Editing a minibinder against a NusG family protein

We began with an 88-residue minibinder that laid two helices and their connecting loop against its target, a transcription termination/antitermination NusG family protein from Enterobacter agglomerans. Every structure and binding effect here was predicted by computer, not measured.

The target: MERWYITHCQSKNLMRILKQATMLSSECYLPVETRITRRKDCGGTRFSQKPLFPGYLFIRFDLEVIHPGKFTDINGIYYFLTTGEKLCVINDDIVNALKCVHNLRFEPSGNCVQCTNFSAALISSIQRIYTISGPLERQVELLKLLQSDDFLVRH

The starting binder: MEKLEKRLEELMEFAFKPKKARGRDLKELLVMLKIIVYHAKGELSAEEAVKVWEEKMEEFGFYKKGSPALEKAKKIILKFLKELEKEA

Predicted starting complex, target first:
């Protein structure tokens, strides 16, 4: 069965790492914050994206099909996060809520019916992360979220 | 903060890199990140941060109390935090 997992990887060369991991997996997810700025020189709109959690990449794959070593063999992927001796399995709700909150903040009028499908605590936690300016503080909040019993997949 | 992020990346890659396919425990990583953040904010001294880290590692069972591996890790973390103080 395909599950979400999370890796710590180098911030440099992230697009190459993302491409290589995507070729082996069913999906990769890199959380970003999207900023919309008005260009001073032409009046047009500029979009810029920056990793929400620098150095963290979500990978969806089946452990029975692909050994995790295939991903850590990619130059720049350091390790998977674990709970004890097992890879930390990320609840689909966390990944989907991250996507939903990003869409809410980027397109507030159009697409957040799905945010009502998640617990208010989960949505609130993710929204609060966007208010944090320090990347390490954001990583602390991510790891705290992943440790919650409500959001970890149990056997 | 750019310096802190770079120094942390170096620490995690060099000093605490897991061997082979073994990953890094989420609780262990969280404690490391927390003590670094609190130290950077001035809420913990380097020595206090290492002591808190040690207490949590023993509490969670990642290190055996008094083990050579634990003492080596404490020295690496202390050196890292002291270097950050000089660079700040």
């Amino acid at each position: 069965m395909e599950r979400w997992y999370i890796t710590h990887c180098q911030s440099k060369n992230l697009m190459r790492i993302l491409k290589q991991a995507t070729m082996l997996s069913s999906e990769c997810y890199l959380p970003v914050e999207t900023r919309i700025t008005r260009r001073k020189d032409c009046g047009g709109t500029r979009f810029s994206q920056k990793p929400l959690f620098p150095g963290y990449l979500f990978i969806r794959f089946d452990l029975e099909v692909i050994h995790p070593g295939k991903f850590t063999d990619i130059n720049g992927i350091y390790y998977f996060l674990t709970t004890g001796e097992k890879l930390c399995v990320i609840n689909d709700d966390i990944v989907n809520a991250l996507k939903c909150v990003h869409n809410l903040r980027f397109e507030p009028s159009g697409n957040c019916v799905q945010c009502t499908n998640f617990s208010a605590a989960l949505i609130s936690s993710i929204q609060r992360i966007y208010t944090i300016s320090g990347p390490l503080e954001r990583q602390v909040e991510l790891l705290k979220l992943l440790q919650s019993d409500d959001f970890l997949v149990r056997h | 903060m750019e310096k802190l992020e770079k120094r942390l990346e170096e620490l995690m890659e060099f000093a605490f890199k897991p061997k082979k396919a073994r990953g890094r425990d989420l609780k262990e990583l969280l404690v490391m990140l927390k003590i670094i953040v609190y130290h950077a904010k001035g809420e913990l001294s380097a020595e206090e941060a290492v002591k808190v880290w040690e207490e949590k590692m023993e509490e969670f069972g990642f290190y055996k109390k008094g083990s050579p591996a634990l003492e080596k890790a404490k020295k690496i973390i202390l050196k890292f935090l002291k270097e950050l103080e000089k660079e700040a």

The binder's first helix ran from target P135 and L136 toward H8 and Y78. Its loop formed backbone hydrogen bonds with the target strand at F80 and T82, and its second helix covered a hydrophobic stretch including target V140, L143 and L146. Each variant was built on the best design so far, the current lead.

The first variant, L26P with L30D, likely made a far looser binder than the start. In the second helix, proline lacked the backbone NH that leucine had offered, and the bond to target T82 vanished, along with neighbouring loop bonds. Aspartate put a charge beside target L143 and lost V140 and K144. Either edit could have been costly.

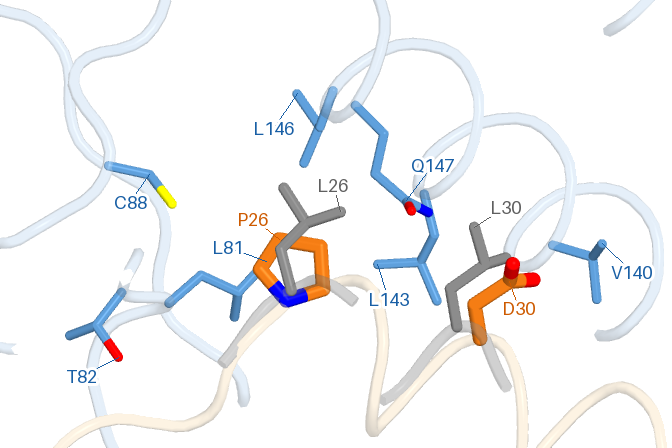
L26P and L30D near target T82, V140 and L143, with old side chains gray, new ones orange and target residues blue. Dashes in these pictures mark polar contacts in a single prediction; the text counts only contacts that most of the models share.

The thing to know about E13D with D25T is that it weakened the predicted interaction. In the first helix, the shorter aspartate no longer reached target Y78. In the loop, threonine kept the backbone bond to target T82 but dropped the bond to G84. We couldn't separate those losses.

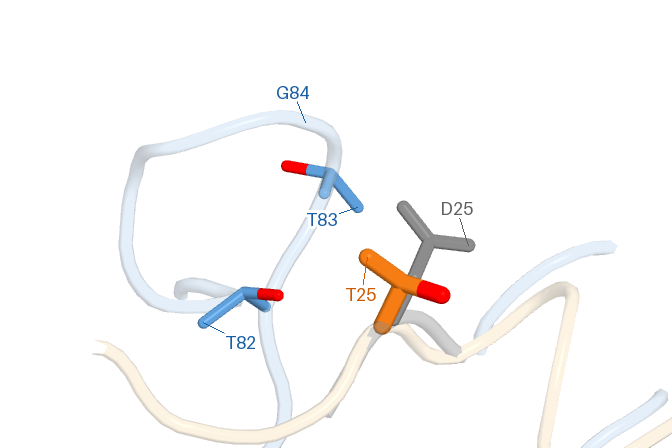
D25T beside target T82, T83 and G84.

If tested, M12F was expected to come out ahead of the start. Methionine in the first helix had rested against target H8, whereas phenylalanine reached Y78 too. A rigid ring plausibly suited those aromatic neighbours, even though binder L4 lost touch with target L136. This became the current lead.

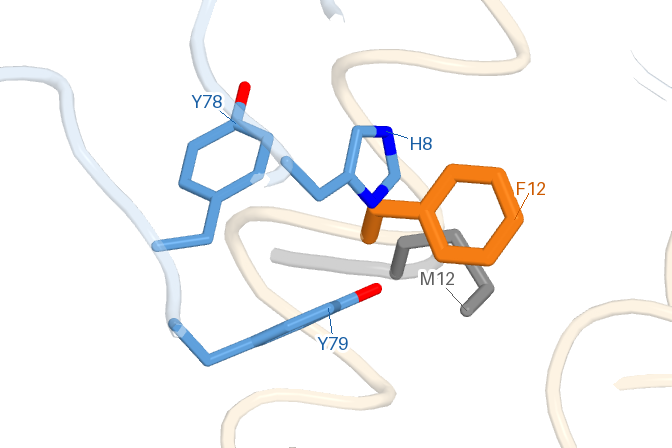
M12F with target H8, Y78 and Y79.

With E5T and K41Y added, the modelled binder took to its target less readily. Threonine gave up the hydrogen bond that the longer glutamate had made to target S11. In the second helix, tyrosine still met target E137, but a neutral hydrogen bond and packing replaced a salt bridge. Neither edit was kept.

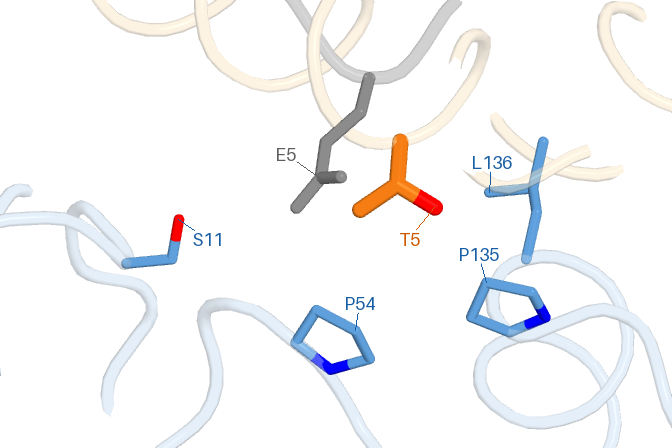
E5T with target S11, P54, P135 and L136.

Judged against the current lead, the variant with L8V and L26I had a firmer predicted hold. Valine, though smaller, still touched target L136. Isoleucine preserved the backbone bond to target T82 and the packing against L143, L146 and Q147, while adding L81. Its branching may have fitted that hydrophobic patch better, but neither edit was tried alone. Both joined M12F in the current lead.

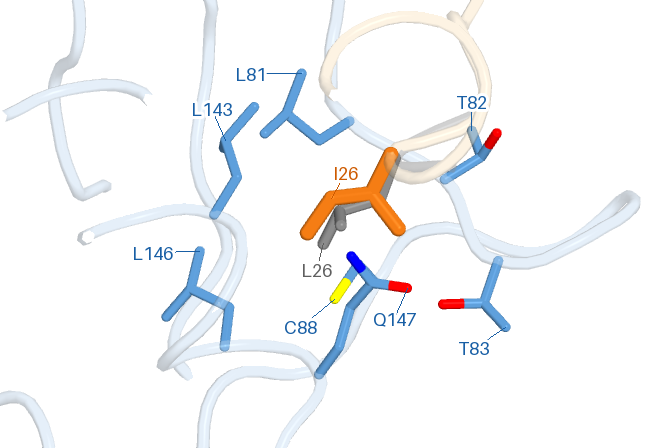
L26I among target L81, T82, L143, L146 and Q147.

R24Y with L30F likely made the binder neither tighter nor looser than the current lead. Tyrosine lost arginine's hydrogen bond to target Y79 but still lay against that ring, with the backbone bonds intact. Phenylalanine met target V140, L143 and K144, just as leucine had. The rings seemed to do much the same jobs, and weren't carried forward.

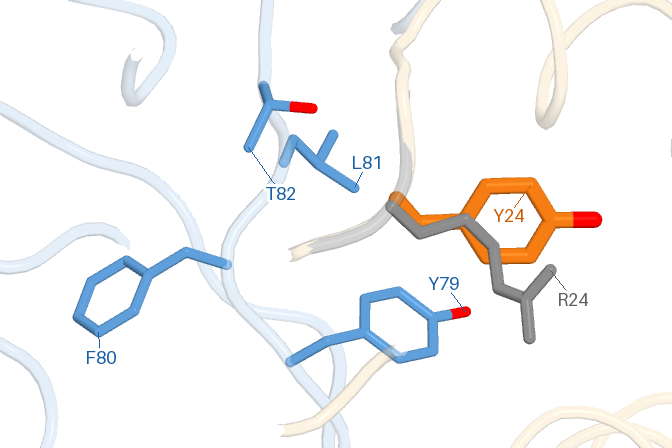
R24Y along target Y79, F80, L81 and T82.

The point about V8A is that it weakened the computed interaction. Alanine still touched target L136, and other binder residues even gained contacts, so the contacts alone didn't explain this. Perhaps a lone methyl group covered the target's leucine less fully. Valine stayed.

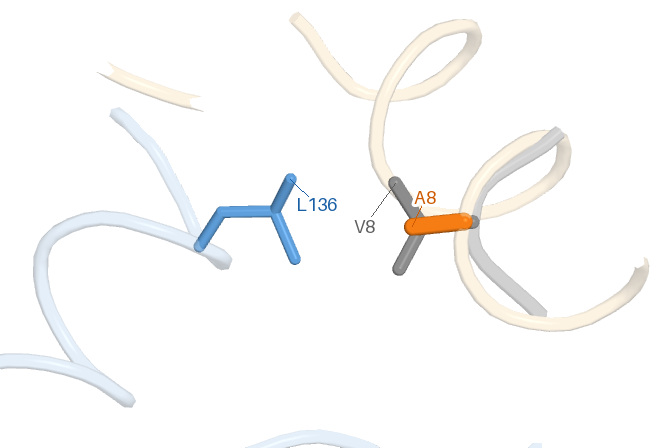
V8A next to target L136.

In a test, A21V with R22Q would be expected to fall behind the current lead. Both sat in the loop, at the fringe of the interface. Valine only grazed target G69 and T72, while glutamine lost arginine's faint contact with Y79 and F80. Binder I26 also traded target L143 for C88. These small shifts offered no clear cause.

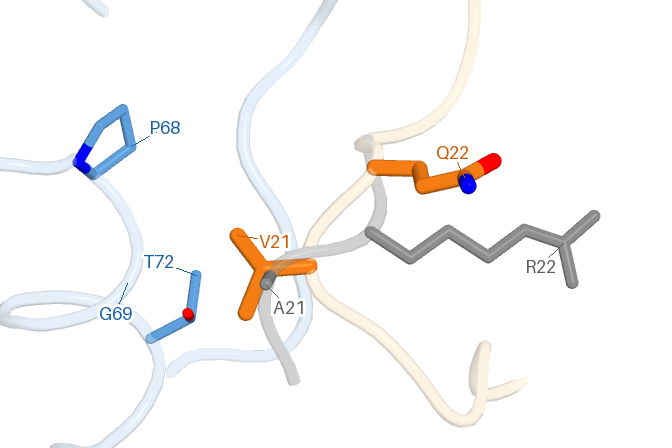
A21V and R22Q with target P68, G69 and T72.

Given K6E and R24V, the binder was predicted to engage the target more readily. Binder position 6 made no lasting contact before or after. Valine lost the hydrogen bond to target Y79 but kept the packing there and the backbone bonds to F80 and T82. Meanwhile, binder E9 gained a hydrogen bond to target Y78. Valine branches at its beta carbon and favors an extended backbone, so it may have steadied the pairing with the target strand, though K6E could have contributed. Both edits entered the current lead.

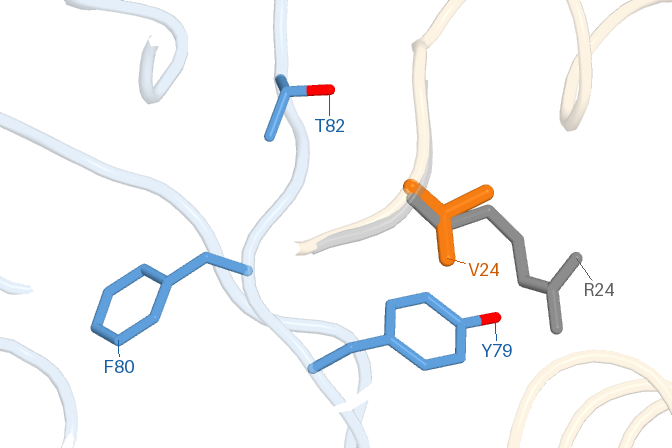
R24V beside target Y79, F80 and T82.

Set against that lead, the E13R variant's computed hold was neither firmer nor looser. Arginine leaned on target Y78 as glutamate had, which suggested that reach mattered more here than the sign of the charge. The lead kept glutamate.

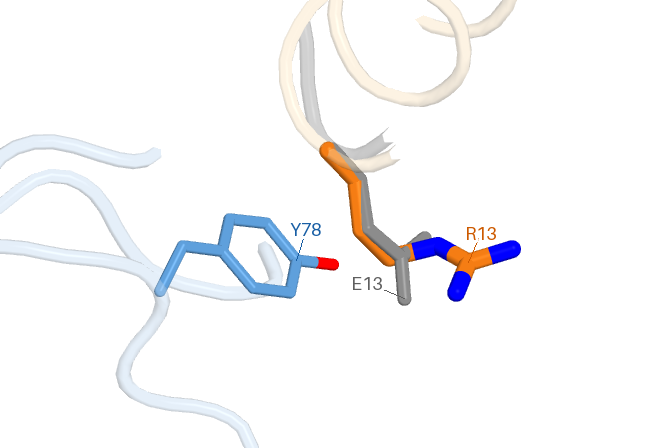
E13R next to target Y78.

D25E, on its own, likely left the binder about as tight as the current lead. The longer side chain kept the bond to target G84 and added contacts with T82, T83 and the backbone of E85. Perhaps the cost of ordering it and shedding its water cancelled the gain. Aspartate remained.

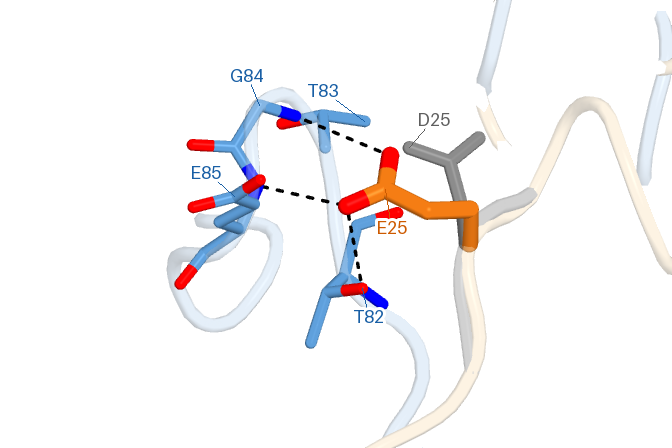
D25E with target T82, T83, G84 and E85.

What to know about V24W is that it weakened the modelled interaction. Tryptophan still lay against target Y79 and held on to T82, but the backbone bond to F80 disappeared, and binder F16 lost its own contact with target Y79. The bulky ring may have crowded this part of the loop.

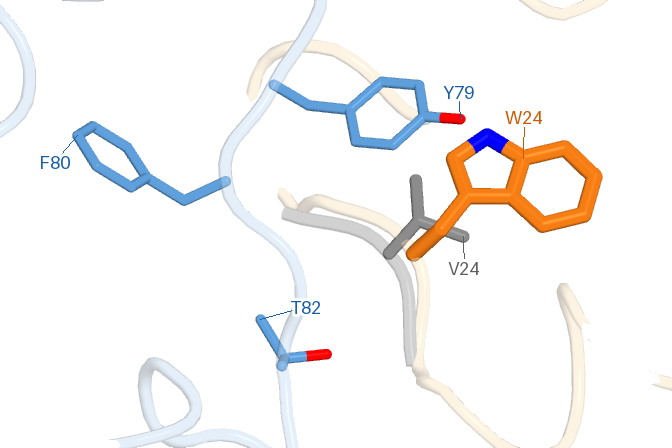
V24W alongside target Y79, F80 and T82.

Put to a test, V24Q with K41D was expected to finish far behind the current lead. The binder shifted on the target, and position 24 lost both its packing and its backbone bonds. Aspartate also replaced a lysine that had just brushed target E137, possibly introducing repulsion. With two edits and a changed pose, we couldn't assign the blame.

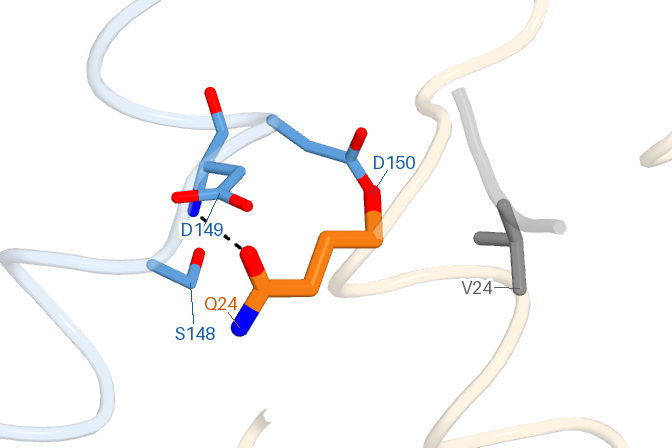
V24Q near target S148, D149 and D150, with the old binder laid onto the new pose.

Carrying L33Y, the binder was predicted to bind much as before. Leucine in the second helix had touched target Q139 and V140. Tyrosine added L136, L143 and a hydrogen bond to Y56, but binder K34 and V37 lost contact with target V140 and E137, respectively. Gains and losses may have balanced, and leucine stayed.

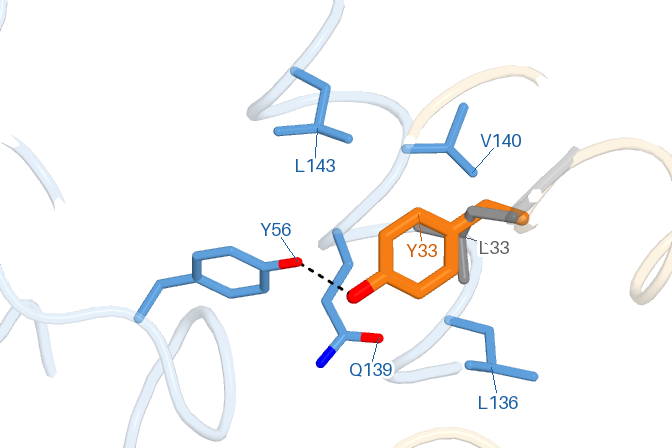
L33Y among target Y56, L136, Q139, V140 and L143.

Compared with the current lead, the V24L variant's predicted grip was looser. Leucine made the same local contacts as valine, although binder E9 came away from target Q10 and Y78. Leucine branches one carbon farther from the backbone, so this fitted the idea that valine's shape mattered beyond simply being hydrophobic.

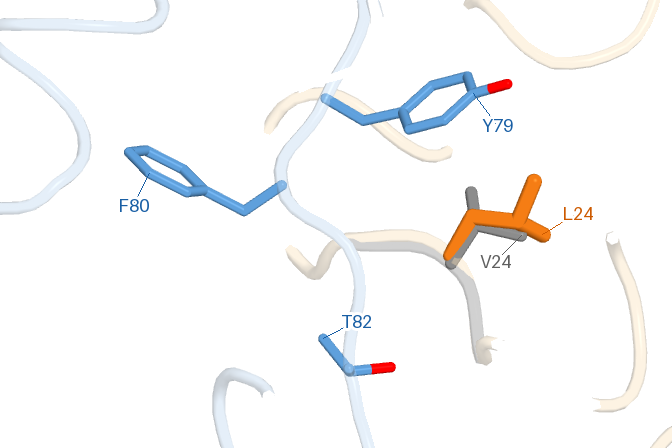
V24L with target Y79, F80 and T82.

K20E likely made a looser binder than the current lead. This loop lysine had rested on target T72 and donated hydrogen bonds to the backbone of T72 and I77. Glutamate made no stable contact, presumably because a carboxylate cannot donate to backbone carbonyls.

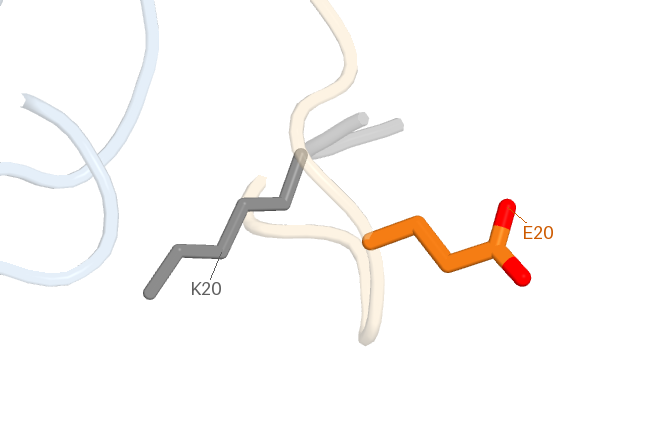
K20E with the old binder laid onto the new pose and no target residue close enough to draw.

The thing about E9I with L33K is that it greatly weakened the predicted interaction. Isoleucine touched target H8 and Y78 but couldn't replace glutamate's hydrogen bonds to S11 and Y78. Lysine found hydrogen bonds to target Y56 and Q139, yet brought a charge in among L136 and L143. Losing the polar network, partly burying a charge, or both could have been responsible.

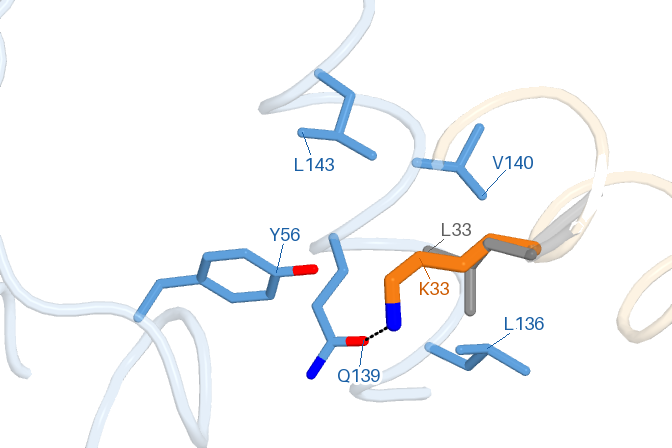
L33K among target Y56, L136, Q139, V140 and L143.

The best design overall therefore carried K6E, L8V, M12F, R24V and L26I, and was predicted to bind far better than the start, with a confidently modelled interface.

Its sequence: MEKLEERVEELFEFAFKPKKARGVDIKELLVMLKIIVYHAKGELSAEEAVKVWEEKMEEFGFYKKGSPALEKAKKIILKFLKELEKEA

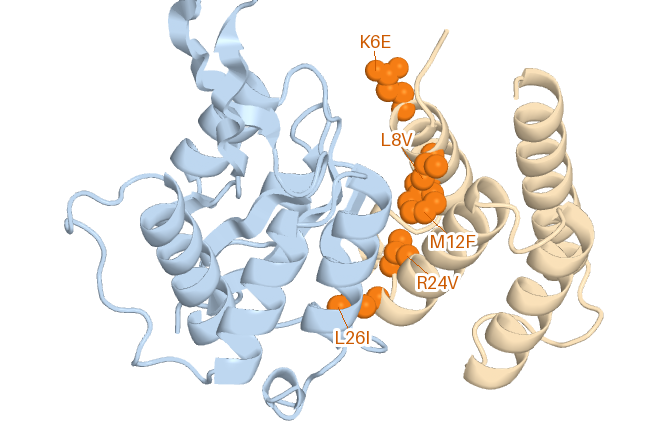
The whole final complex, with the target pale blue, the binder pale orange and side chains that differ from the start as orange spheres.

So what did this target want? Along its strand at F80 and T82, the predictions favored backbone pairing with binder positions 24 to 26. That meant a compact, beta-branched valine at 24, either acidic residue at 25 to reach target G84, and a hydrophobic side chain such as isoleucine at 26. Nearby, they favored lysine at binder position 20 as a donor to the target backbone.

In the binder's first helix, they favored valine over alanine at 8, a hydrogen-bonding glutamate at 9, phenylalanine at 12, and enough length at 13 to reach target Y78. In the second, positions 30 and 33 accepted leucine or an aromatic ring against the surface around target V140 and L143.

The predictions argued against tryptophan or leucine at binder position 24 and glutamate at 20. From paired edits only, they also cautioned against proline at 26, charges at 30 or 33, and glutamine at 24 together with aspartate at 41. Extra contacts alone did not ensure better predicted binding.